The target is a Lar family restriction alleviation protein from Streptomycetaceae.

Target sequence: MQALKASWGDWMAAFQQRYDRLPRTAPDVRCPNCGARELNLTFCGLPADRVGYASFWCDGCLTGIHLSRCAVPDDVPMDSVHTPVEERTAHTPNYVLVWPTDEDE

Starting nanobody, numbered sequentially rather than by an antibody scheme: QVQLVESGGGLVQAGGSLRLSCGASGTTSGIILMGWYRQASGKQRELVASIINFGIIKYADSVKGRFTISRDNAKNTVYLQMNSLKPEDTAVYYCKAITGFGEELTEYWGQGTQVTVSS

In silico complex, binder last:
């Protein structure tokens, strides 16, 4: 039952594959940790400026990463940090955050 | 804690050029975006051009091909070269910076510089 958890580097690779395809519909990128096709990507920030943070996680294992600052491509949906949390469109679950380490292998 | 100072505005004939400068000072290490907005009398403030860290540039459609934004990271300064100016470009031009991360994104504005384009 005990399996190695995906590193931050593995999660960043999956994120980059998904991000490079935006705003196109879902690529067939699997969770680097559990293999499920349950990856989700949401953005929140300043929509007029297309900057914000990203939440990227798997619903299958409730594990993922958080990018505290990123550019958001045009035509990609995002919430505003000025919108009250209860009125936002993204419904991000509590998930376990994977953090960068010196050994991102 | 970021202060923005614009310069380079003024009166110019249609077809002319101006170069705006905006210097950032204070706690500038966290700046992720610098750019220019403008507000004509009686209108809402609108994006003109912005530059995000690592060179992502955005222009309003109305200025594409005429205006060029650039950044000198060593001086924390952003420039707006405005060519082929039109009377509809008349506005107060504001420098903007965005700092921070996550839910703590902070917007800073300069006091503005007037650009007037006469026909």
């Amino acid at each position: 039952m005990q399996a190695l958890k995906a590193s931050w580097g593995d999660w960043m690779a999956a994120f980059q594959q998904r991000y490079d395809r935006l705003p196109r519909t879902a690529p067939d990128v699997r969770c680097p940790n559990c293999g499920a096709r349950e990856l989700n990507l949401t953005f929140c920030g300043l929509p007029a400026d297309r900057v914000g943070y990203a939440s990227f996680w798997c619903d299958g294992c409730l594990t993922g990463i958080h990018l505290s600052r990123c550019a958001v491509p045009d035509d990609v949906p995002m919430d505003s940090v000025h919108t009250p949390v209860e009125e936002r469109t993204a419904h991000t679950p509590n998930y376990v955050l994977v953090w960068p380490t010196d050994e991102d292998e | 804690q970021v202060q923005l100072v614009e310069s380079g505005g003024g009166l110019v004939q249609a077809g002319g050029s101006l170069r705006l400068s905006c210097g950032a000072s204070g706690t500038t290490s966290g700046i992720i975006l610098m750019g220019w907005y403008r507000q004509a009398s009686g209108k809402q403030r609108e994006l003109v051009a912005s530059i995000i860290n690592f060179g992502i540039i955005k222009y309003a459609d109305s200025v594409k091909g005429r205006f060029t934004i650039s950044r000198d990271n060593a001086k924390n300064t952003v420039y707006l070269q405005m060519n082929s100016l039109k009377p509809e470009d008349t506005a107060v031009y504001y420098c903007k910076a965005i700092t921070g991360f996550g839910e703590e994104l902070t917007e800073y504005w300069g006091q503005g510089t007037q650009v007037t384009v006469s026909s």

All the structures and outcomes here are computed predictions, not experimental measurements.

The first design puts I98Y into the binder's CDR3. As far as predicted binding goes, the mutation is severely detrimental. I98 rests against the target's L46, D49 and V51, whereas with tyrosine the binder has no reliable placement. Probably a spot that accommodates an aliphatic side chain has too little room for a phenol ring. The starting sequence remains the working design.

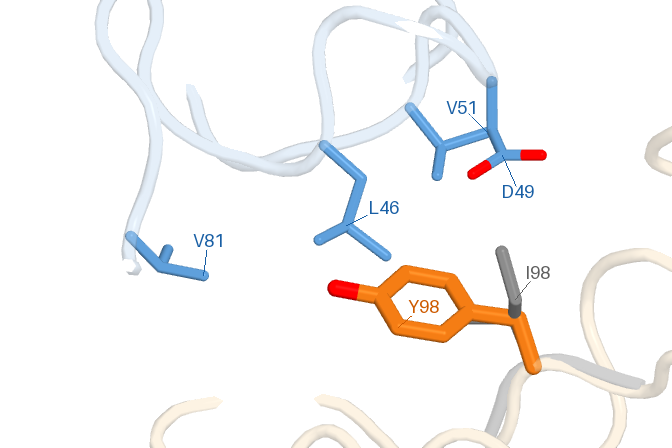
I98Y laid onto the earlier pose, with the old side chain in gray, the new one in orange and target residues L46, D49, V51 and V81 in blue. Only one of the repeated predictions is pictured each time, with dashes for its possible hydrogen bonds; the text goes by what most predictions agree on, which may be fewer bonds.

Next, I52L in CDR2 comes with G102I in CDR3. All told, this variant is predicted to bind far more weakly, and it is dropped. Beforehand, I52 touches the target's V51 and A71, and G102 makes a main-chain hydrogen bond with the backbone of target S68; afterwards no convincing complex forms. A branched side chain could obstruct that close backbone approach, though the leucine may share the blame.

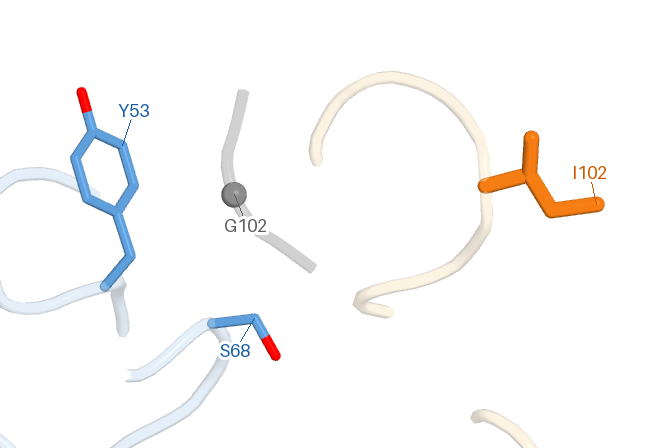
G102I overlaid on the earlier pose, beside target Y53 and S68.

The short version for N53I, in CDR2: likely better binding. The asparagine has no lasting contact with the target, while isoleucine settles against the target's R69 and C70. I read this as added nonpolar contact, since both cysteine and the aliphatic stem of arginine can pack against a hydrocarbon side chain. N53I enters the working design.

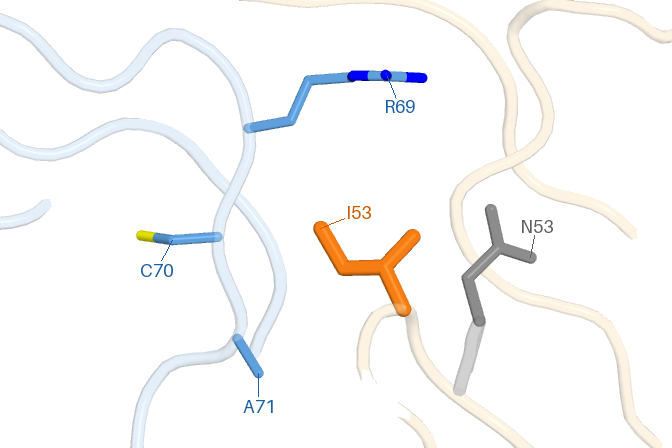
N53I with target residues R69, C70 and A71.

I52D in CDR2 together with K96Y in CDR3 likely makes a far poorer binder than the working design. The original residues supply packing against target V51 and A71 and a salt bridge to target D49, respectively, and the variant cannot be placed with confidence. Putting a carboxylate against nonpolar side chains and taking away an aspartate's positive partner could each be costly. Neither mutation is kept.

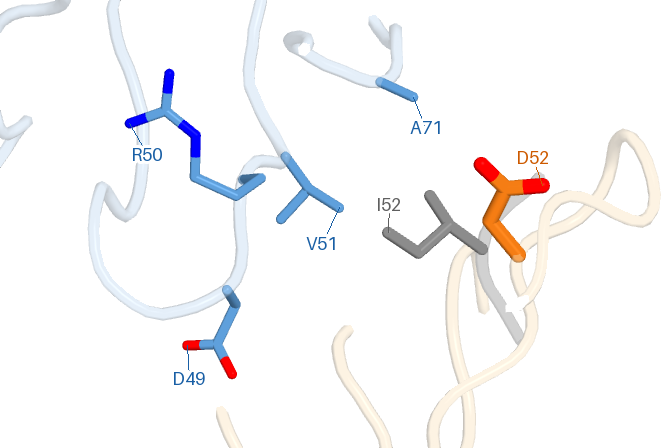
I52D superimposed on the earlier pose, near target D49, R50, V51 and A71.

The pairing of L33F in CDR1 with I98L in CDR3 is predicted to weaken binding drastically. Both original side chains lie against the target's D49 and V51, with I98 also reaching target L46, and the variant finds no dependable pose. Because they share one patch, extra bulk or shifted branching may be hard to absorb. The working design stands.

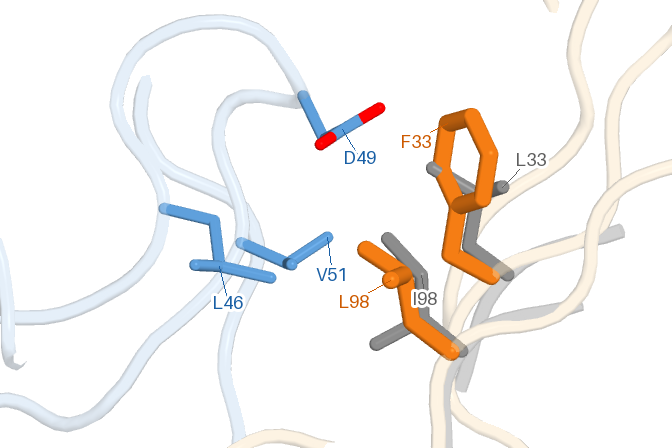
I98L and L33F laid onto the earlier pose, facing target L46, D49 and V51.

Modelling L33I alone places it far below the working design. Leucine's contacts with target D49 and V51 give way to an uncertain binding mode. The two residues have the same size and similar hydrophobicity, so the likely issue is shape: isoleucine branches next to the backbone, leucine one carbon farther out. L33 stays.

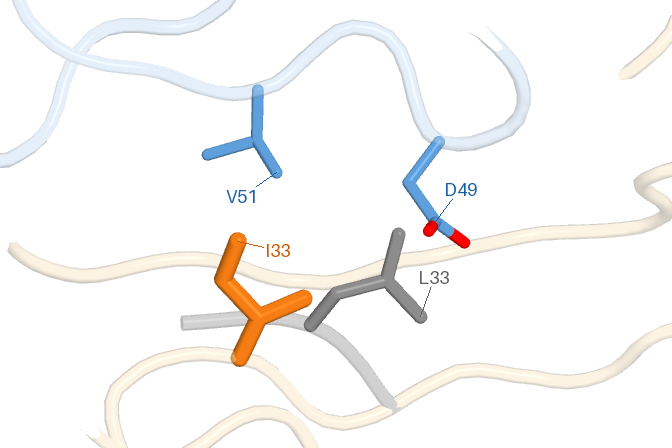
L33I beside target D49 and V51.

For predicted binding, F101Y in CDR3 is neutral. Either ring lies against the target's S68 and R69, and the added hydroxyl picks up no new partner, which presumably explains the indifference. The working design keeps phenylalanine.

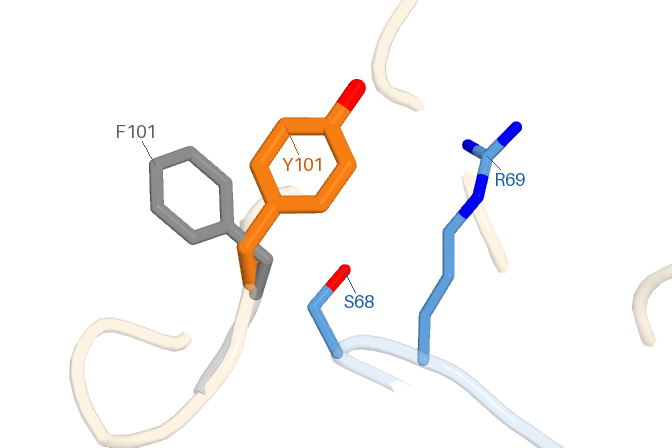
F101Y with target S68 and R69.

Another design combines K96A and E103R, both in CDR3. On balance, the variant is expected to bind much more weakly. In the working design, K96 pairs with target D49, while E103 forms a salt bridge with target R88, hydrogen-bonds to target Y53 and packs against that tyrosine and V81. The variant has no trustworthy pose. Removing one charge and reversing the other plausibly undoes both salt bridges, but their costs cannot be separated, and both mutations are discarded.

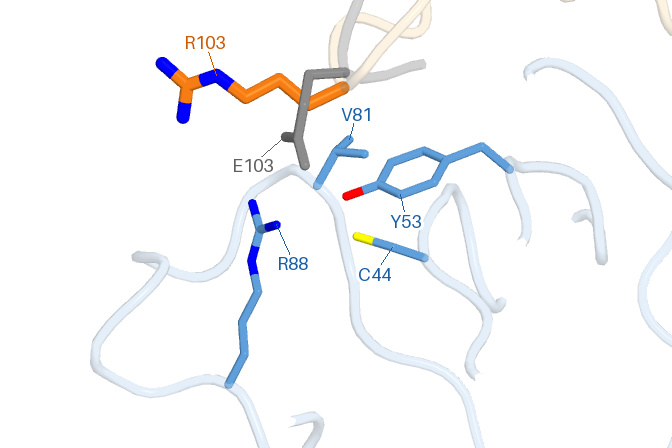
E103R overlaid on the earlier pose, among target C44, Y53, V81 and R88.

In brief, S29G with L33I, both in CDR1, likely means much worse binding. S29 only grazes target R69, whereas L33 sits on target D49 and V51, and again no well-defined complex emerges. L33I does comparable damage alone, so it suffices as an explanation. The glycine offers no rescue, and the pair is left behind.

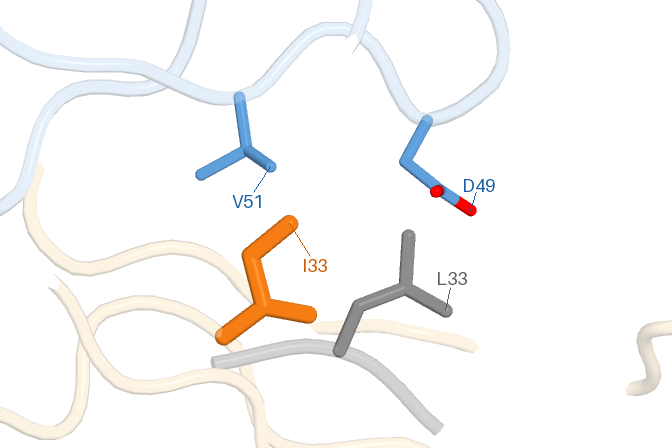
L33I and the target's D49 and V51.

With S29N in CDR1 and K58I in CDR2, we likely have a poorer binder than the working design. Asparagine brushes target R69 just as serine does, but isoleucine gives up the lysine's salt bridge to target D74 and finds no stable contact in exchange. The lost charge pair is the more plausible cause, though it is not tested alone. Neither mutation carries forward.

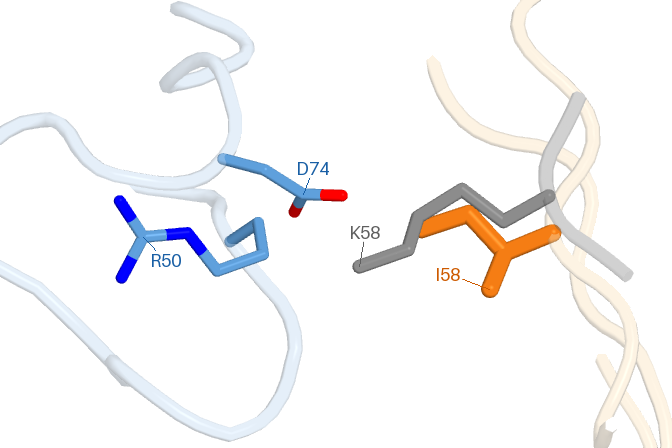
K58I near target R50 and D74.

Together, I56T in CDR2 and L105I in CDR3 are predicted to strengthen binding. Position 56 goes from skimming target Y19 and A71 to having no steady contact. At 105, leucine touches the target's G45 and L46, while isoleucine keeps L46 and reaches G52, Y53 and V81.

The surroundings adjust as well. The backbone of binder G100 gains a hydrogen bond to target R69, and binder G102 trades its bond with the backbone of target S68 for one to H66. The binder's I53 and F101 lose their packing against target C70 and S68, respectively. A better-seated CDR3 is a reasonable interpretation, but the credit belongs to the pair, and both join the working design.

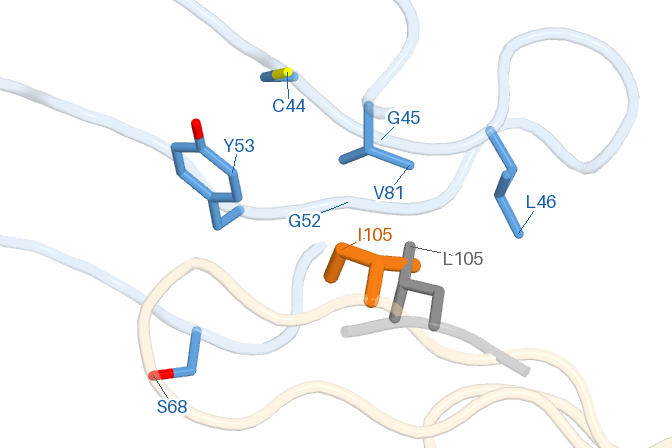
L105I among target residues including G45, L46, G52, Y53 and V81.

The prediction for E103N with I105Y, both in CDR3, puts the variant far below the working design. N103 retains the packing on target Y53 and adds a hydrogen bond to target H66. Y105 keeps all of isoleucine's partners, adds target G45 and hydrogen-bonds to the target backbone at G52, Y53 and S68. Against that, binder G102 loses its bond to H66 and binder E107 comes off target L46. These contacts hardly explain so large a drop; strain from the ring might. The pair is rejected.

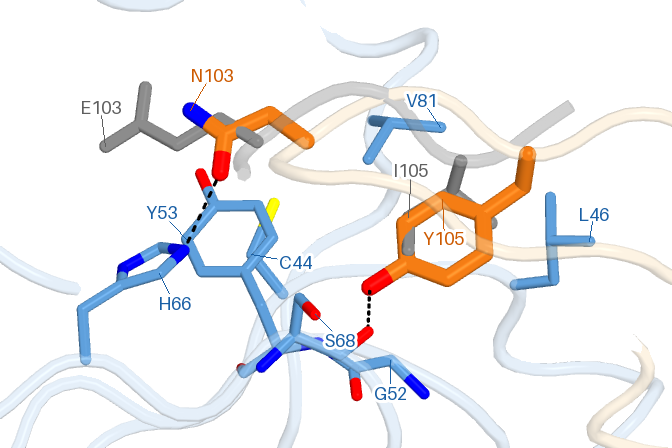
I105Y and E103N with target residues including L46, G52, Y53, H66 and S68.

As far as binding the target goes, I52T in CDR2 plus I98V in CDR3 is computed to be beneficial. Both side chains shrink: position 52 now only brushes target V51, and position 98 keeps target L46 while letting go of D49 and V51. Meanwhile binder L33 gains contact with target D49, and binder F54 with target R69 and C70. Perhaps trimming these residues lets their neighbours settle closer. Both mutations go into the working design, with their separate contributions unknown.

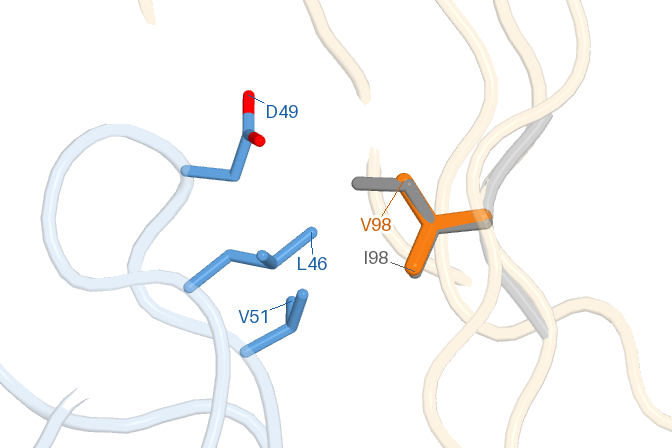
I98V facing target L46, D49 and V51.

V98I then restores isoleucine in CDR3, alongside G100L. Overall, this variant is modelled as binding more weakly. Position 98 still touches target L46, and L100 keeps the backbone hydrogen bond to target R69 while adding packing against the target's G52, Y53 and R69. Elsewhere, binder F54 gains target V51 as binder L33 loses it, and the framework's Y37 loses its hydrogen bond to target D49. Binder K58 swaps its bond to the backbone of target A48 for a salt bridge with D49. The added bulk seems to shift the binder at the expense of established contacts, so V98 and G100 stay.

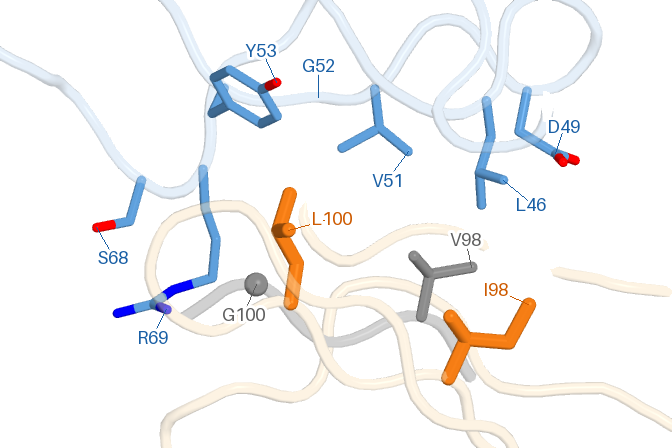
G100L and V98I with target residues including L46, V51, G52, Y53 and R69.

The upshot for F101N in CDR3: likely no change in binding. By now the phenylalanine makes only glancing contact with target S68 and R69, and asparagine replaces that with a hydrogen bond to R69. Such a bond may gain little over the ones both groups would make with water. The working design is unchanged.

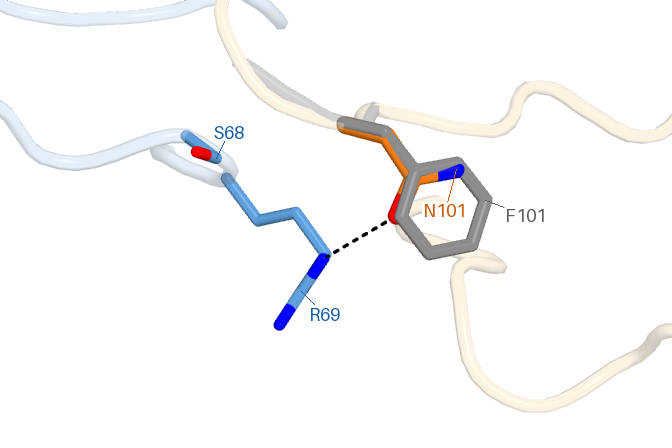
F101N beside target S68 and R69.

K58P in CDR2 likely gives a weaker binder than the working design. The lysine both hydrogen-bonds to the backbone of target A48 and pairs with target D74, whereas proline merely leans on target D49. Proline may also disturb the local backbone, but losing the lysine's polar contacts would account for both this result and the design containing K58I. K58 is retained.

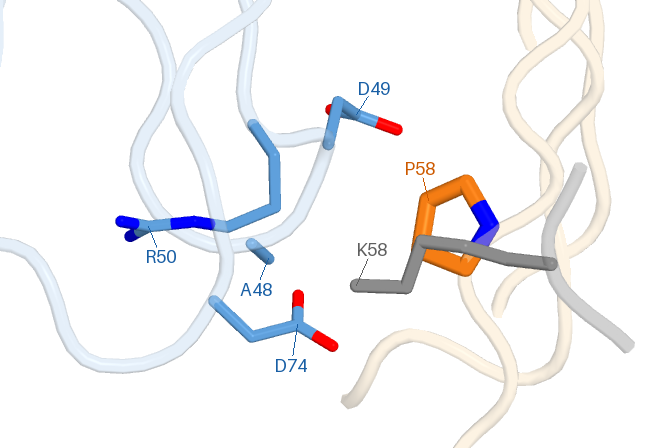
K58P with target A48, D49, R50 and D74.

E103V in CDR3 is predicted to leave binding essentially unchanged. Glutamate and valine both pack against target Y53, and the glutamate's earlier salt bridge to target R88 is already absent from the working design. In this pose the charge appears dispensable, but valine brings no advantage and is not adopted.

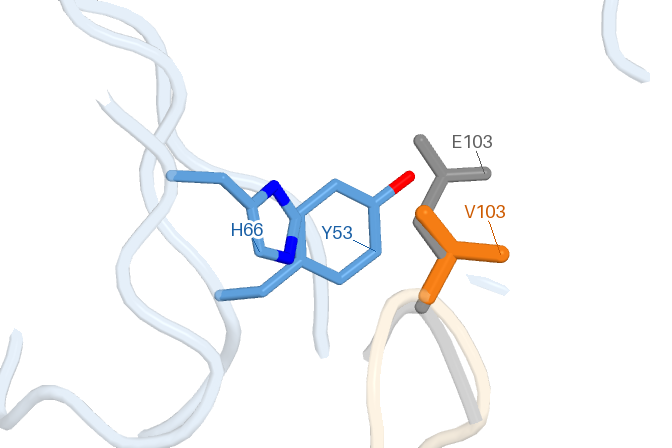
E103V next to target Y53 and H66.

Modelling L33K in CDR1 places it far below the working design. Leucine nestles against target D49 and V51, while the lysine variant has no credible placement. A positive charge near an aspartate might look attractive, but D49 already has binder K96 as a partner, and a long, charged chain probably cannot reproduce leucine's nonpolar fit against V51. The working design keeps L33.

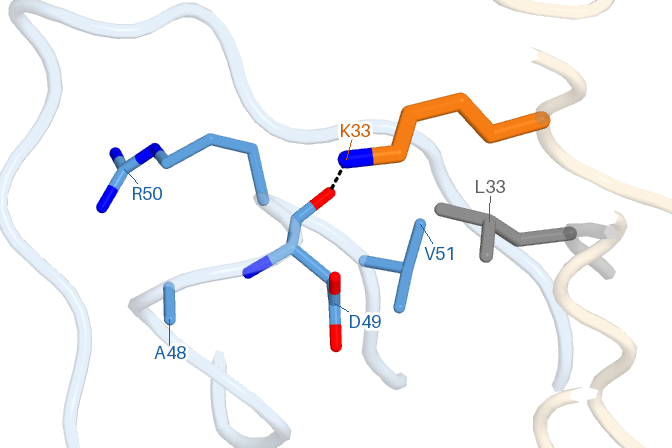
L33K near target A48, D49, R50 and V51.

As far as predicted binding goes, I105V in CDR3 is neutral. Valine holds on to the target's L46 and V81, gives up G52 and Y53, and picks up G45. Binder S29 and I31 gain backbone hydrogen bonds to target R69, and binder I53 packs against that arginine. In return, binder L33 leaves target D49, and binder G100 and G102 lose their backbone bonds to target R69 and S68, respectively. Gains and losses apparently cancel, and I105 stays.

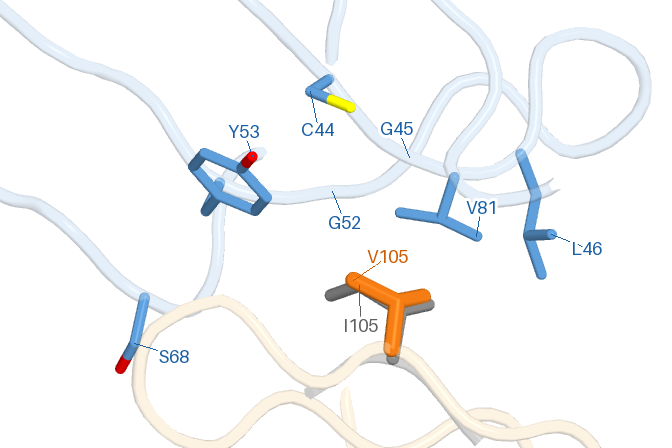
I105V among target residues including G45, L46, G52, Y53 and V81.

The best design overall carries I52T, N53I, I56T, I98V and L105I. It is predicted to bind far better than the starting nanobody, and its interface is modelled with confidence.

Final sequence: QVQLVESGGGLVQAGGSLRLSCGASGTTSGIILMGWYRQASGKQRELVASITIFGTIKYADSVKGRFTISRDNAKNTVYLQMNSLKPEDTAVYYCKAVTGFGEEITEYWGQGTQVTVSS

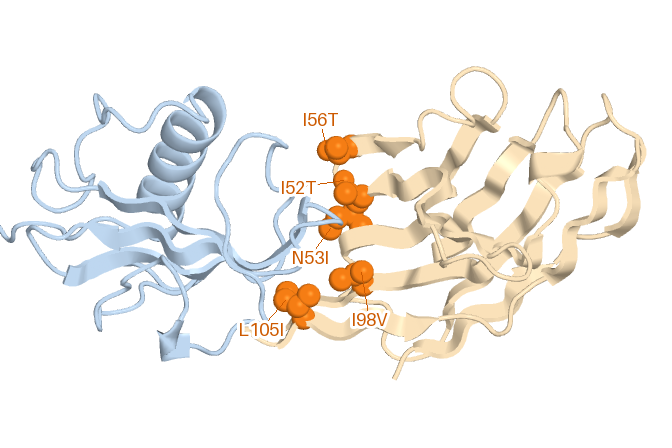
The whole final complex, with the target in pale blue, the binder in pale orange and the side chains that differ from the start as orange spheres.

The predictions favor a binder that meets the target's L46, D49 and V51 with closely fitted aliphatic side chains. Binder position 33 wants leucine: isoleucine and lysine each fare very badly, as does phenylalanine when paired with I98L. Position 98 does best as valine, tested together with threonine at 52, and rejects tyrosine. At 105, isoleucine or valine suits the surface formed by target L46 and V81. Around this patch, the models favor keeping the target's aspartates partnered, D49 by binder K96 and Y37, and D74 by binder K58, though K96 is only ever changed alongside another residue.

Along the target's H66 to A71 stretch, the favored design combines backbone hydrogen bonds from binder G100 and G102 with nonpolar packing from binder I32 and F54. Isoleucine at binder position 53 helps when introduced, although its contacts do not persist in the final model. There is more latitude at 101, which accepts phenylalanine, tyrosine or asparagine, and at 103, where glutamate or valine can lie against target Y53. The changes to avoid, on these predictions, are replacing L33, removing either interface lysine, and crowding CDR3 with larger side chains at 98, 100, 102 or 105, with the caveat that the last three are enlarged only in paired mutations. Against this target, predicted binding seems to depend more on fit than on additional contacts.